The target was beta-crystallin B2.

Target sequence: MGVIKIIVFEQENFQGRSHEFNAPCTNLKESGMEKVGSILVHSGPWIGYDQQNCKGEQFVFEKGEYPRWDSWTNSRQTDTISSIRPIKVDSQDHKIVLYENLHFTGKKIEIIDDDVPSFHAHGYKERVSSVRVQSGTWVGYQYPGYRGYQYLLEKGEYKDSSDFGAQNTQIQSVRRIRDMQWHQRGTFHPTV

Starting nanobody, numbered sequentially along the chain: QLQLVESGGGLVQAGGSMRLSCAASGTSIKFRAGWHRQAPGKQRELVARIIGGVTLYDDSVKGRFTISRDNTKNTVYLQMNSLKVEDTAVYYCAAVKKYQGFRMPDNFDYWGQGTQVTVSS

Structure prediction before any mutation:
């Protein structure tokens, strides 16, 4: 595993002042970064939050270059990233169970070693109120096609939607987190 | 249209130093440039890149290689010190003309023809 490093730039297109991080930062303001225009992830992955102390809306930053806010979210414009931390990556097989109701009850969808861009296409049309991440590290999305709000799902249990930071119970797609080890094995070549 | 021309390669003894240059014509390379290398029988790998004012290096060359840029000459350099036989490869300069969105670290729009670096023991 290489050195974990993220660089935050004040302006878009990697312009203006920048600051390098290799550990959690609970308040980007203290390093002089009140505005975040672009982000460069040398080694990760990382998660950013629009509030201090890793609170609020979540933005996943995987290895690569994010020249504008619309590179890391399609839910709303934000130039405010107030805290960041490395994502705890579990590199084992990837197993997740998402449940309709609180405390791991109701209808469920179980996913093993796959990405699911549409829960509806797999016969799951219900809300998601609790999640059990048995292995791997995942990102849930509000809408199909990995769109809307992002919810980081690290290994562990989320007994209600507040545990995974959701204001509502809508998760309609989920994918596995990309890290250096995973990306090295599966070459990423977008077709478009 | 951006064109990239590498120079400065050749034969050098292990422990020695060499400086590669990449002259760009047609447009500016002030946003992003990088150096890749490809050894015989191996895949091309990213060695160093410069993005805005930030320099980033592959772990295998960190502390030995330095990427730099002279915007007035529209030229990118790779200073290679403490060279090892393992550094023997064709070195390619690469650049991005402008950003359009998320980009993988090894994704570049323009490539030079390459320059051979051979490190002898």
């Amino acid at each position: 595993m290489g050195v974990i490093k993220i660089i935050v730039f004040e302006q878009e297109n990697f312009q203006g002042r920048s600051h390098e991080f290799n550990a959690p930062c609970t308040n980007l303001k203290e390093s002089g970064m009140e505005k975040v225009g672009s982000i460069l992830v040398h080694s990760g992955p990382w998660i950013g939050y629009d509030q201090q102390n890793c609170k609020g809306e979540q933005f996943v930053f995987e290895k690569g270059e994010y020249p504008r806010w619309d590179s890391w979210t399609n839910s709303r414009q934000t130039d405010t990233i107030s805290s960041i931390r490395p994502i705890k990556v579990d590199s084992q097989d990837h197993k997740i169970v998402l449940y309709e109701n609180l405390h791991f009850t109701g209808k469920k969808i179980e996913i093993i070693d796959d990405d699911v861009p549409s829960f509806h296409a797999h016969g799951y049309k219900e809300r998601v109120s609790s999640v059990r991440v048995q292995s791997g590290t995942w990102v849930g999305y509000q809408y199909p096609g990995y769109r809307g709000y992002q919810y980081l799902l690290e290994k562990g249990e989320y007994k209600d939607s507040s545990d995974f930071g959701a204001q509502n119970t809508q998760i309609q797609s989920v994918r596995r987190i990309r890290d250096m080890q995973w990306h090295q094995r599966g070459t990423f070549h977008p077709t478009v | 249209q951006l064109q990239l021309v590498e120079s400065g390669g050749g034969l050098v003894q292990a422990g020695g130093s060499m400086r590669l240059s990449c002259a760009a014509s047609g447009t500016s390379i002030k946003f992003r440039a990088g150096w890749h290398r490809q050894a015989p029988g191996k895949q091309r790998e990213l060695v160093a890149r410069i993005i805005g004012g930030v320099t980033l290096y592959d772990d295998s060359v960190k502390g030995r290689f330095t990427i730099s840029r002279d915007n007035t000459k529209n030229t990118v350099y790779l200073q290679m010190n403490s060279l090892k036989v393992e550094d023997t490869a064709v070195y390619y300069c690469a650049a991005v003309k402008k950003y359009q969105g998320f980009r993988m670290p090894d994704n570049f729009d323009y490539w030079g023809q390459g320059t051979q670096v051979t490190v002898s023991s």

All structures and binding effects described here were computed rather than measured.

## Candidate 1: L56Q

Here L56Q, in the binder's CDR2 loop, lowered predicted binding, and the starting design remained the incumbent. Leucine had rested against the target's strand residues L40 and H42, whereas the glutamine variant could not be placed reliably. A polar amide was probably a poor substitute for hydrocarbon on this patch.

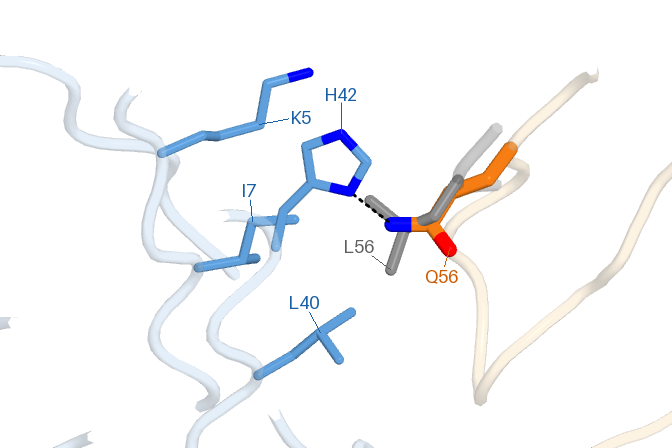
L56Q near target L40 and H42, with the old side chain gray, the new one orange and target residues blue. Dashes in these pictures mark polar contacts in a single prediction; the discussion ignores those that don't recur across predictions.

## Candidate 2: P105V

Checked in silico, P105V in CDR3 looked like a downgrade. Proline had lain against target K63 and G64, and with valine no dependable complex emerged. The loop may have been unable to accommodate a side chain that branches so close to the backbone.

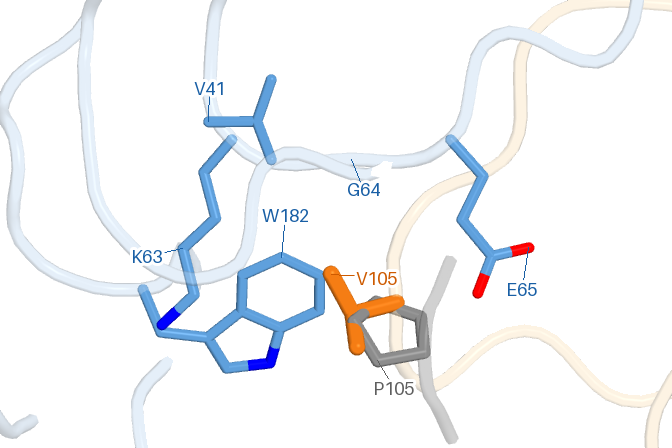
P105V beside target K63, G64 and E65.

## Candidate 3: V54H

The V54H variant underperformed the incumbent in predicted binding. This CDR2 valine had covered target I7 and F9, both on a strand, and histidine left the binding mode uncertain. A larger, more polar ring plausibly fitted these hydrophobic neighbours less well.

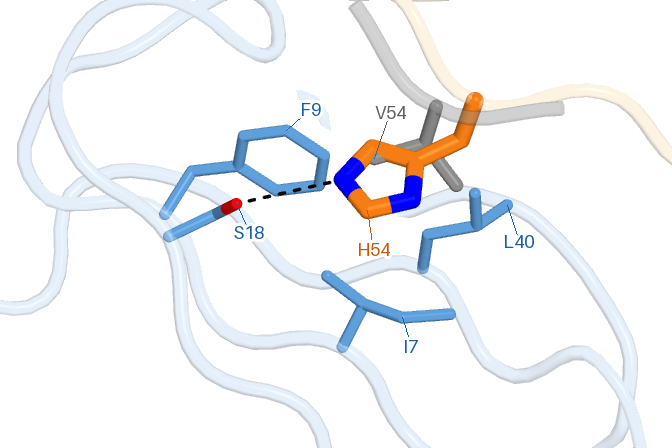
V54H with target I7, F9 and L40.

## Candidate 4: Y57W and P105A

Together, the Y57W and P105A changes were about neutral for modelled binding, and neither was kept. At CDR2 position 57, either ring only grazed target H42. Alanine replaced proline's packing on target K63 and G64 with light contact at G64 and E65. A small residue thus seemed more acceptable than valine, although the two changes could have offset each other.

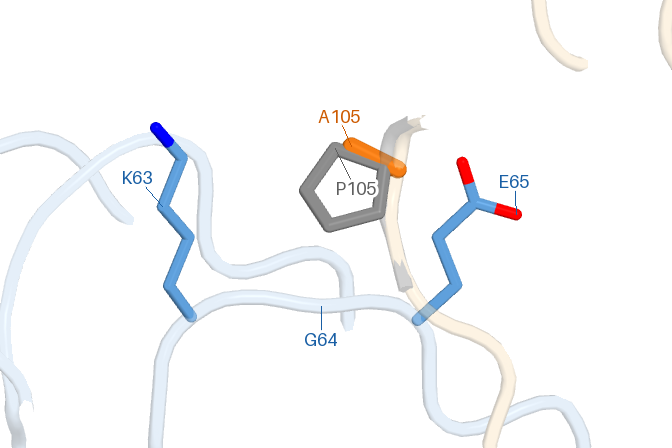
P105A beside target K63, G64 and E65.

## Candidate 5: Y99K

Here Y99K, in CDR3, reduced computed binding. Tyrosine had packed against the target's loop residues F14 and P67, while the lysine variant had no well-defined placement. A flexible, charged chain presumably could not replace the broad face that tyrosine offered those two rings.

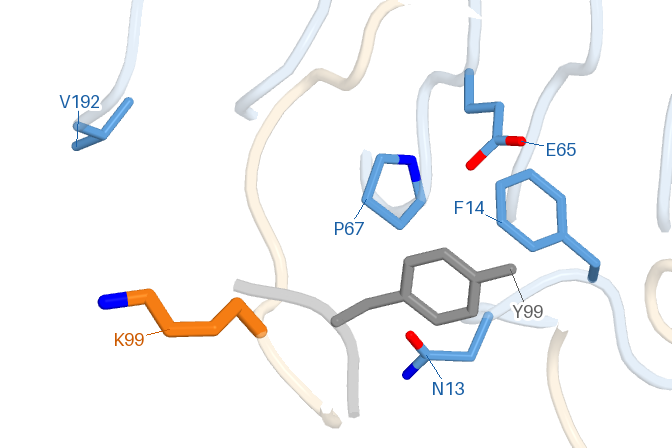
Y99K near target N13, F14 and P67.

## Candidate 6: Y99R and G101N

Assessed computationally, Y99R with G101N appeared to be a step down. In the incumbent's CDR3, Y99 met target F14 and P67, and G101 brushed target E65, P67 and S71. The variant's contacts could not be assigned with confidence. Losing the aromatic ring would explain both this result and that of Y99K, but the asparagine may also have contributed.

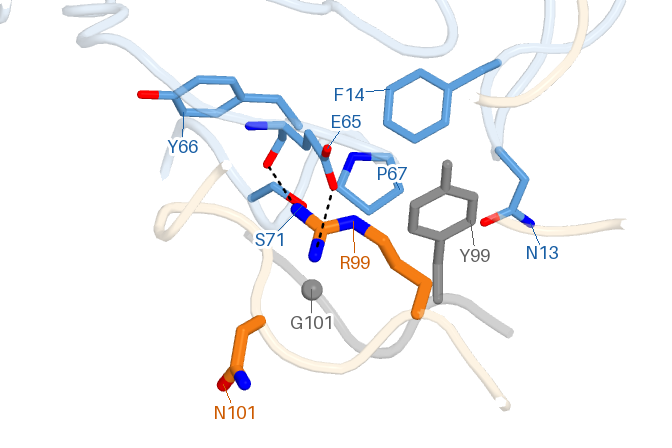
Y99R and G101N with target F14, E65, P67 and S71.

## Candidate 7: G101I

The G101I variant's predicted binding fell short of the incumbent's. Glycine had only skimmed target E65, P67 and S71, yet isoleucine yielded no convincing arrangement of the two proteins. Glycine's value may have lain in its small size or in the backbone angles it permits.

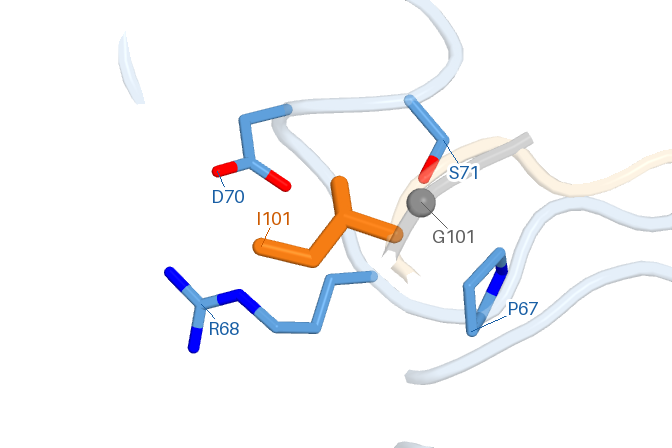
G101I laid onto the earlier design's pose, near target P67, R68, D70 and S71.

## Candidate 8: R103K

The R103K change in CDR3 hurt predicted binding. Arginine had formed a backbone-to-backbone hydrogen bond with target E65, and the lysine variant's position on the target was unresolved. Because lysine retains both the backbone groups and the charge, that contact did not explain the loss.

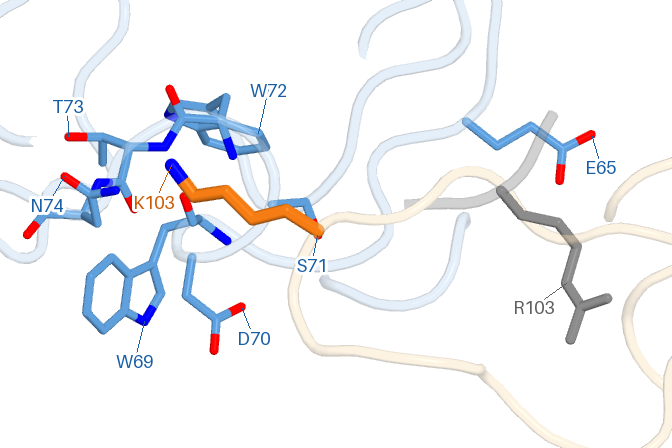
R103K laid onto the earlier design's pose, near target E65, D70 and S71.

## Candidate 9: R32K

Here R32K, in CDR1, raised predicted binding greatly, and the variant became the incumbent. Like arginine, lysine packed against target E65 and formed a salt bridge with it. Elsewhere in the binder, Y99 gained a hydrogen bond to the same glutamate, and R103 gained packing against it. The slimmer lysine may have let CDR3 settle more closely around E65 while preserving the charge pair.

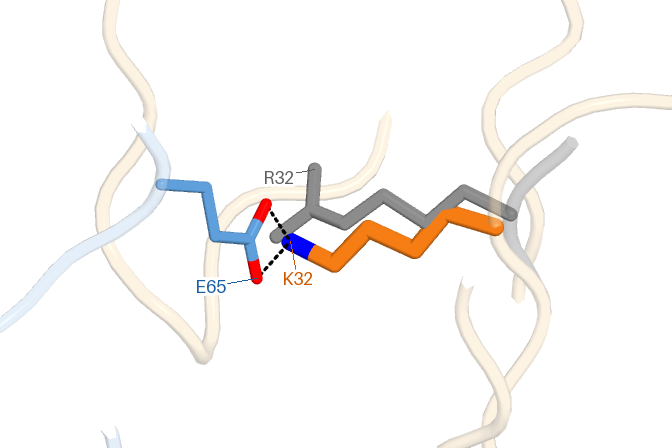
R32K beside target E65.

## Candidate 10: M104Y

Checked in silico, M104Y looked like a wash and was not carried forward. The CDR3 methionine had made glancing contact with target K63, E65 and M180, and tyrosine touched target K63, E65, R178 and T187 just as lightly. Neither packed firmly, which probably accounted for the indifference.

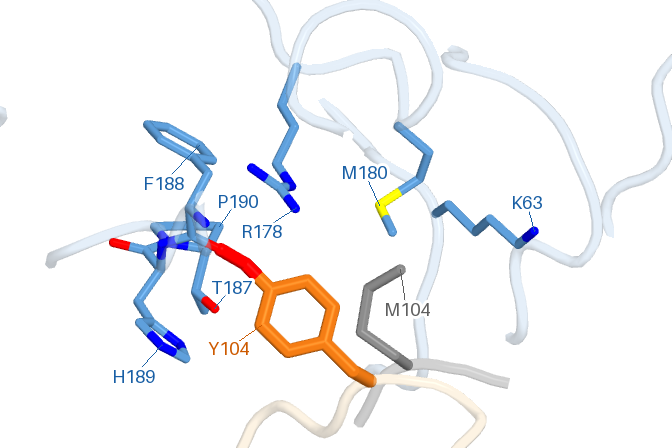
M104Y among target K63, R178, M180 and T187.

## Candidate 11: K32H and I51Y

The variant carrying K32H and I51Y trailed far behind the incumbent in modelled binding. Binder K32 had paired with target E65, and I51 in CDR2 had nestled against target F14, L40 and E65. No trustworthy complex was obtained after the changes. Histidine, shorter and mostly uncharged, would make a poor salt bridge, and tyrosine might crowd the site, but the two effects were not separated.

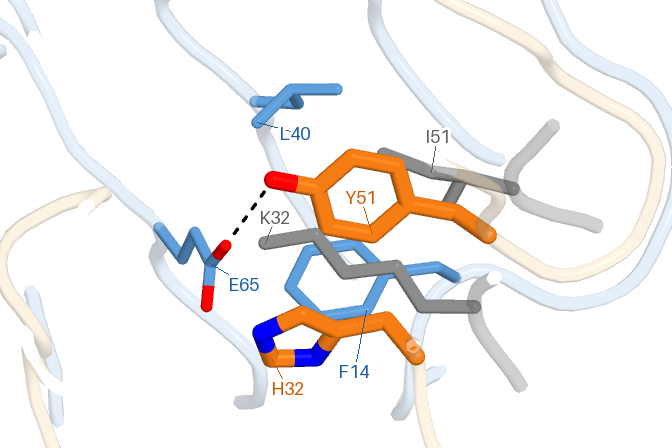
I51Y and K32H with target F14, L40 and E65.

## Candidate 12: G101M and F102T

The G101M and F102T changes together hurt predicted binding severely. In CDR3, F102 had stretched along target K63, G64, E65 and Y66, next to the lightly touching G101, and the variant lacked a credible docking geometry. Removal of the ring, added bulk at the glycine, or both could have been responsible.

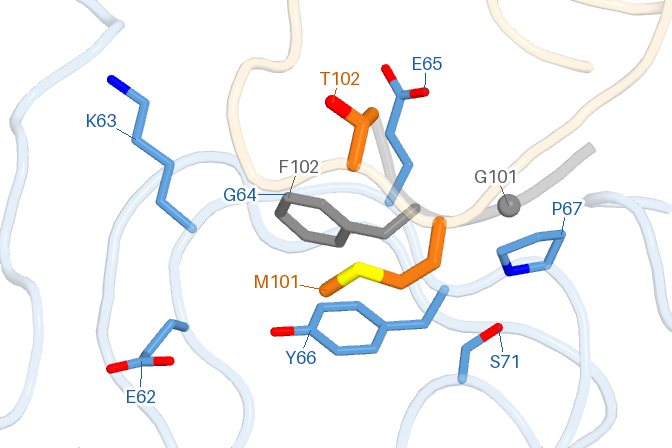
F102T and G101M near target K63, G64, E65, Y66 and P67.

## Candidate 13: K97V

Here K97V increased computed binding and joined R32K in the incumbent. Neither lysine nor valine at this CDR3 position made a persistent contact with the target, although binder Y99 gained packing against target N13. The benefit was presumably indirect, perhaps arising from a shift in loop shape or the removal of a charge.

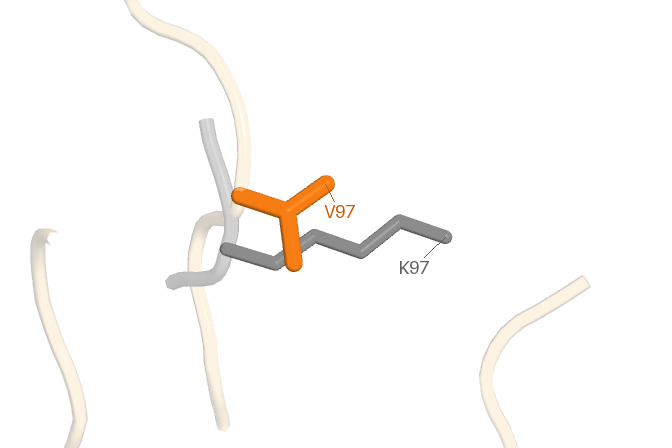
K97V, with no target residue close enough to be drawn.

## Candidate 14: F102D

Evaluated in silico, F102D looked like a major downgrade. Phenylalanine had contacted the target from K63 through Y66 and at H189, whereas the aspartate variant could not be positioned with any assurance. The loss of a broad packing surface was a likely cause, possibly compounded by a negative charge near target E65.

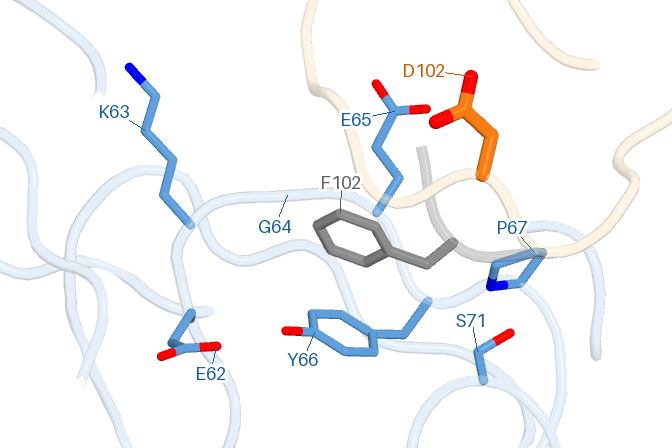
F102D near target E62, K63, E65 and Y66.

## Candidate 15: F31G and L56F

The variant combining F31G and L56F outperformed the incumbent in predicted binding, and both changes were kept. In CDR1, glycine gave up the contact F31 had made with target N13. In CDR2, F56 retained leucine's packing on target L40 and H42 and also reached I7. Wider coverage of this largely hydrophobic patch would be consistent with the L56Q result, but neither change was tested alone.

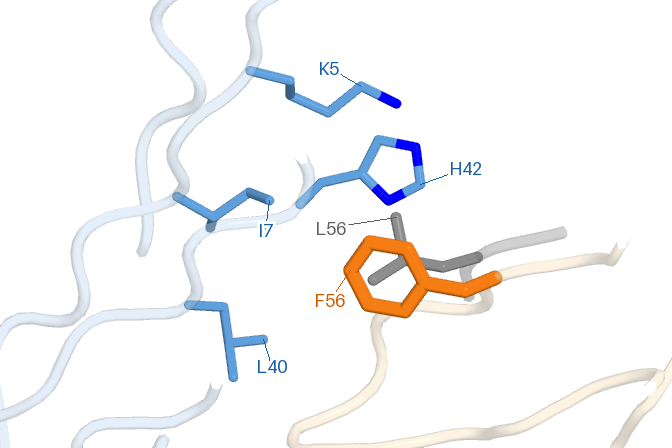
L56F with target I7, L40 and H42.

## Candidate 16: I51N and F102L

The I51N and F102L changes sharply weakened modelled binding. Binder I51 had packed against target F14, L40 and E65, and binder F102 against target K63, G64, Y66, T187 and F188. The variant gave no reliable binding mode. Asparagine brought polarity to a mostly nonpolar site and leucine lacked the flat ring, so either could have done the damage.

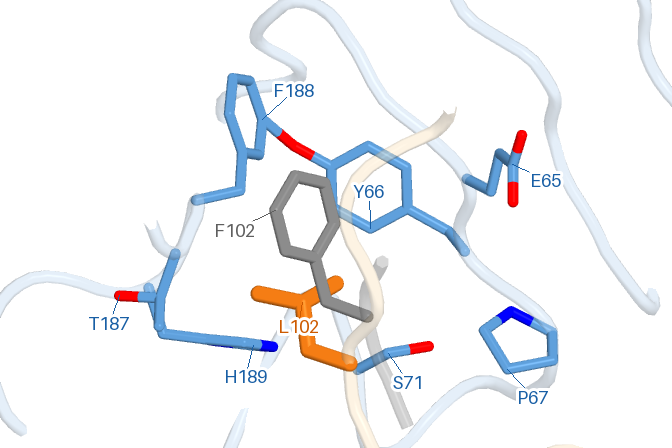
F102L laid onto the earlier design's pose, near target Y66, T187 and F188.

## Candidate 17: F102I

Here F102I lowered predicted binding, and the incumbent stood. Isoleucine kept the contact with target Y66 and added S71, but lost K63, G64, T187 and F188, while binder M104 picked up packing on target K63. Hydrophobicity alone therefore seemed insufficient at this position without phenylalanine's reach and shape.

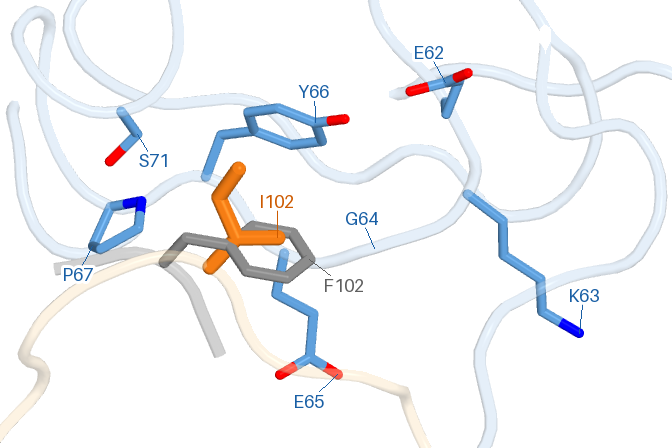
F102I near target K63, G64, Y66 and S71.

## The resulting design

The best design was candidate 15, which carried F31G, R32K, L56F and K97V. It was predicted to bind far better than the starting nanobody, and its interface was modelled with confidence.

Final sequence: QLQLVESGGGLVQAGGSMRLSCAASGTSIKGKAGWHRQAPGKQRELVARIIGGVTFYDDSVKGRFTISRDNTKNTVYLQMNSLKVEDTAVYYCAAVVKYQGFRMPDNFDYWGQGTQVTVSS

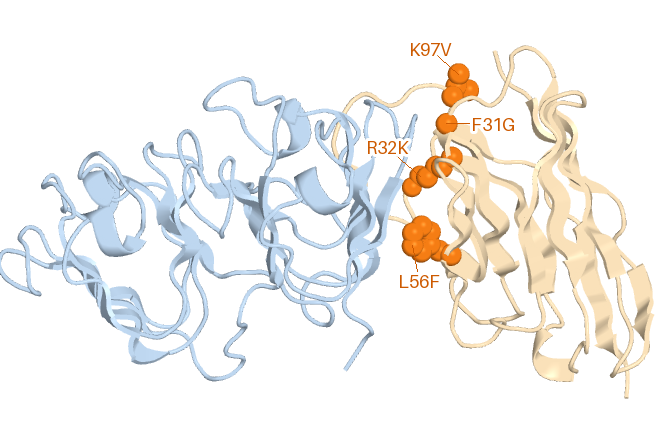
The whole final complex, with the target pale blue, the binder pale orange and the side chains that differ from the start as orange spheres.

The predictions favoured a binder that met target E65 with positive charge and surrounded it with nonpolar packing. Binder K32 and R49 supplied the salt bridges, with lysine much preferred to arginine at position 32, while R49 was never varied. Binder R103 added a backbone hydrogen bond to E65, and there arginine was preferred to lysine.

In CDR2, the favoured side chains were hydrophobic: I51 against target F14 and L40, V54 against target F9, and F56 across target I7, L40 and H42. In CDR3, aromatic rings fared best at Y99, against target N13, F14 and P67, and at F102, against target K63, G64, Y66, T187 and F188. The same loop was best served by glycine at 101, valine rather than lysine at 97, and proline or possibly alanine at 105, whereas position 104 tolerated tyrosine.

The predictions argued against polar or charged replacements at binder positions 54, 56 and 99, against bulk at 101 or valine at 105, and against giving up the ring at 102. Less directly, since the evidence came from paired changes, they also discouraged replacing I51 or removing the charge at position 32.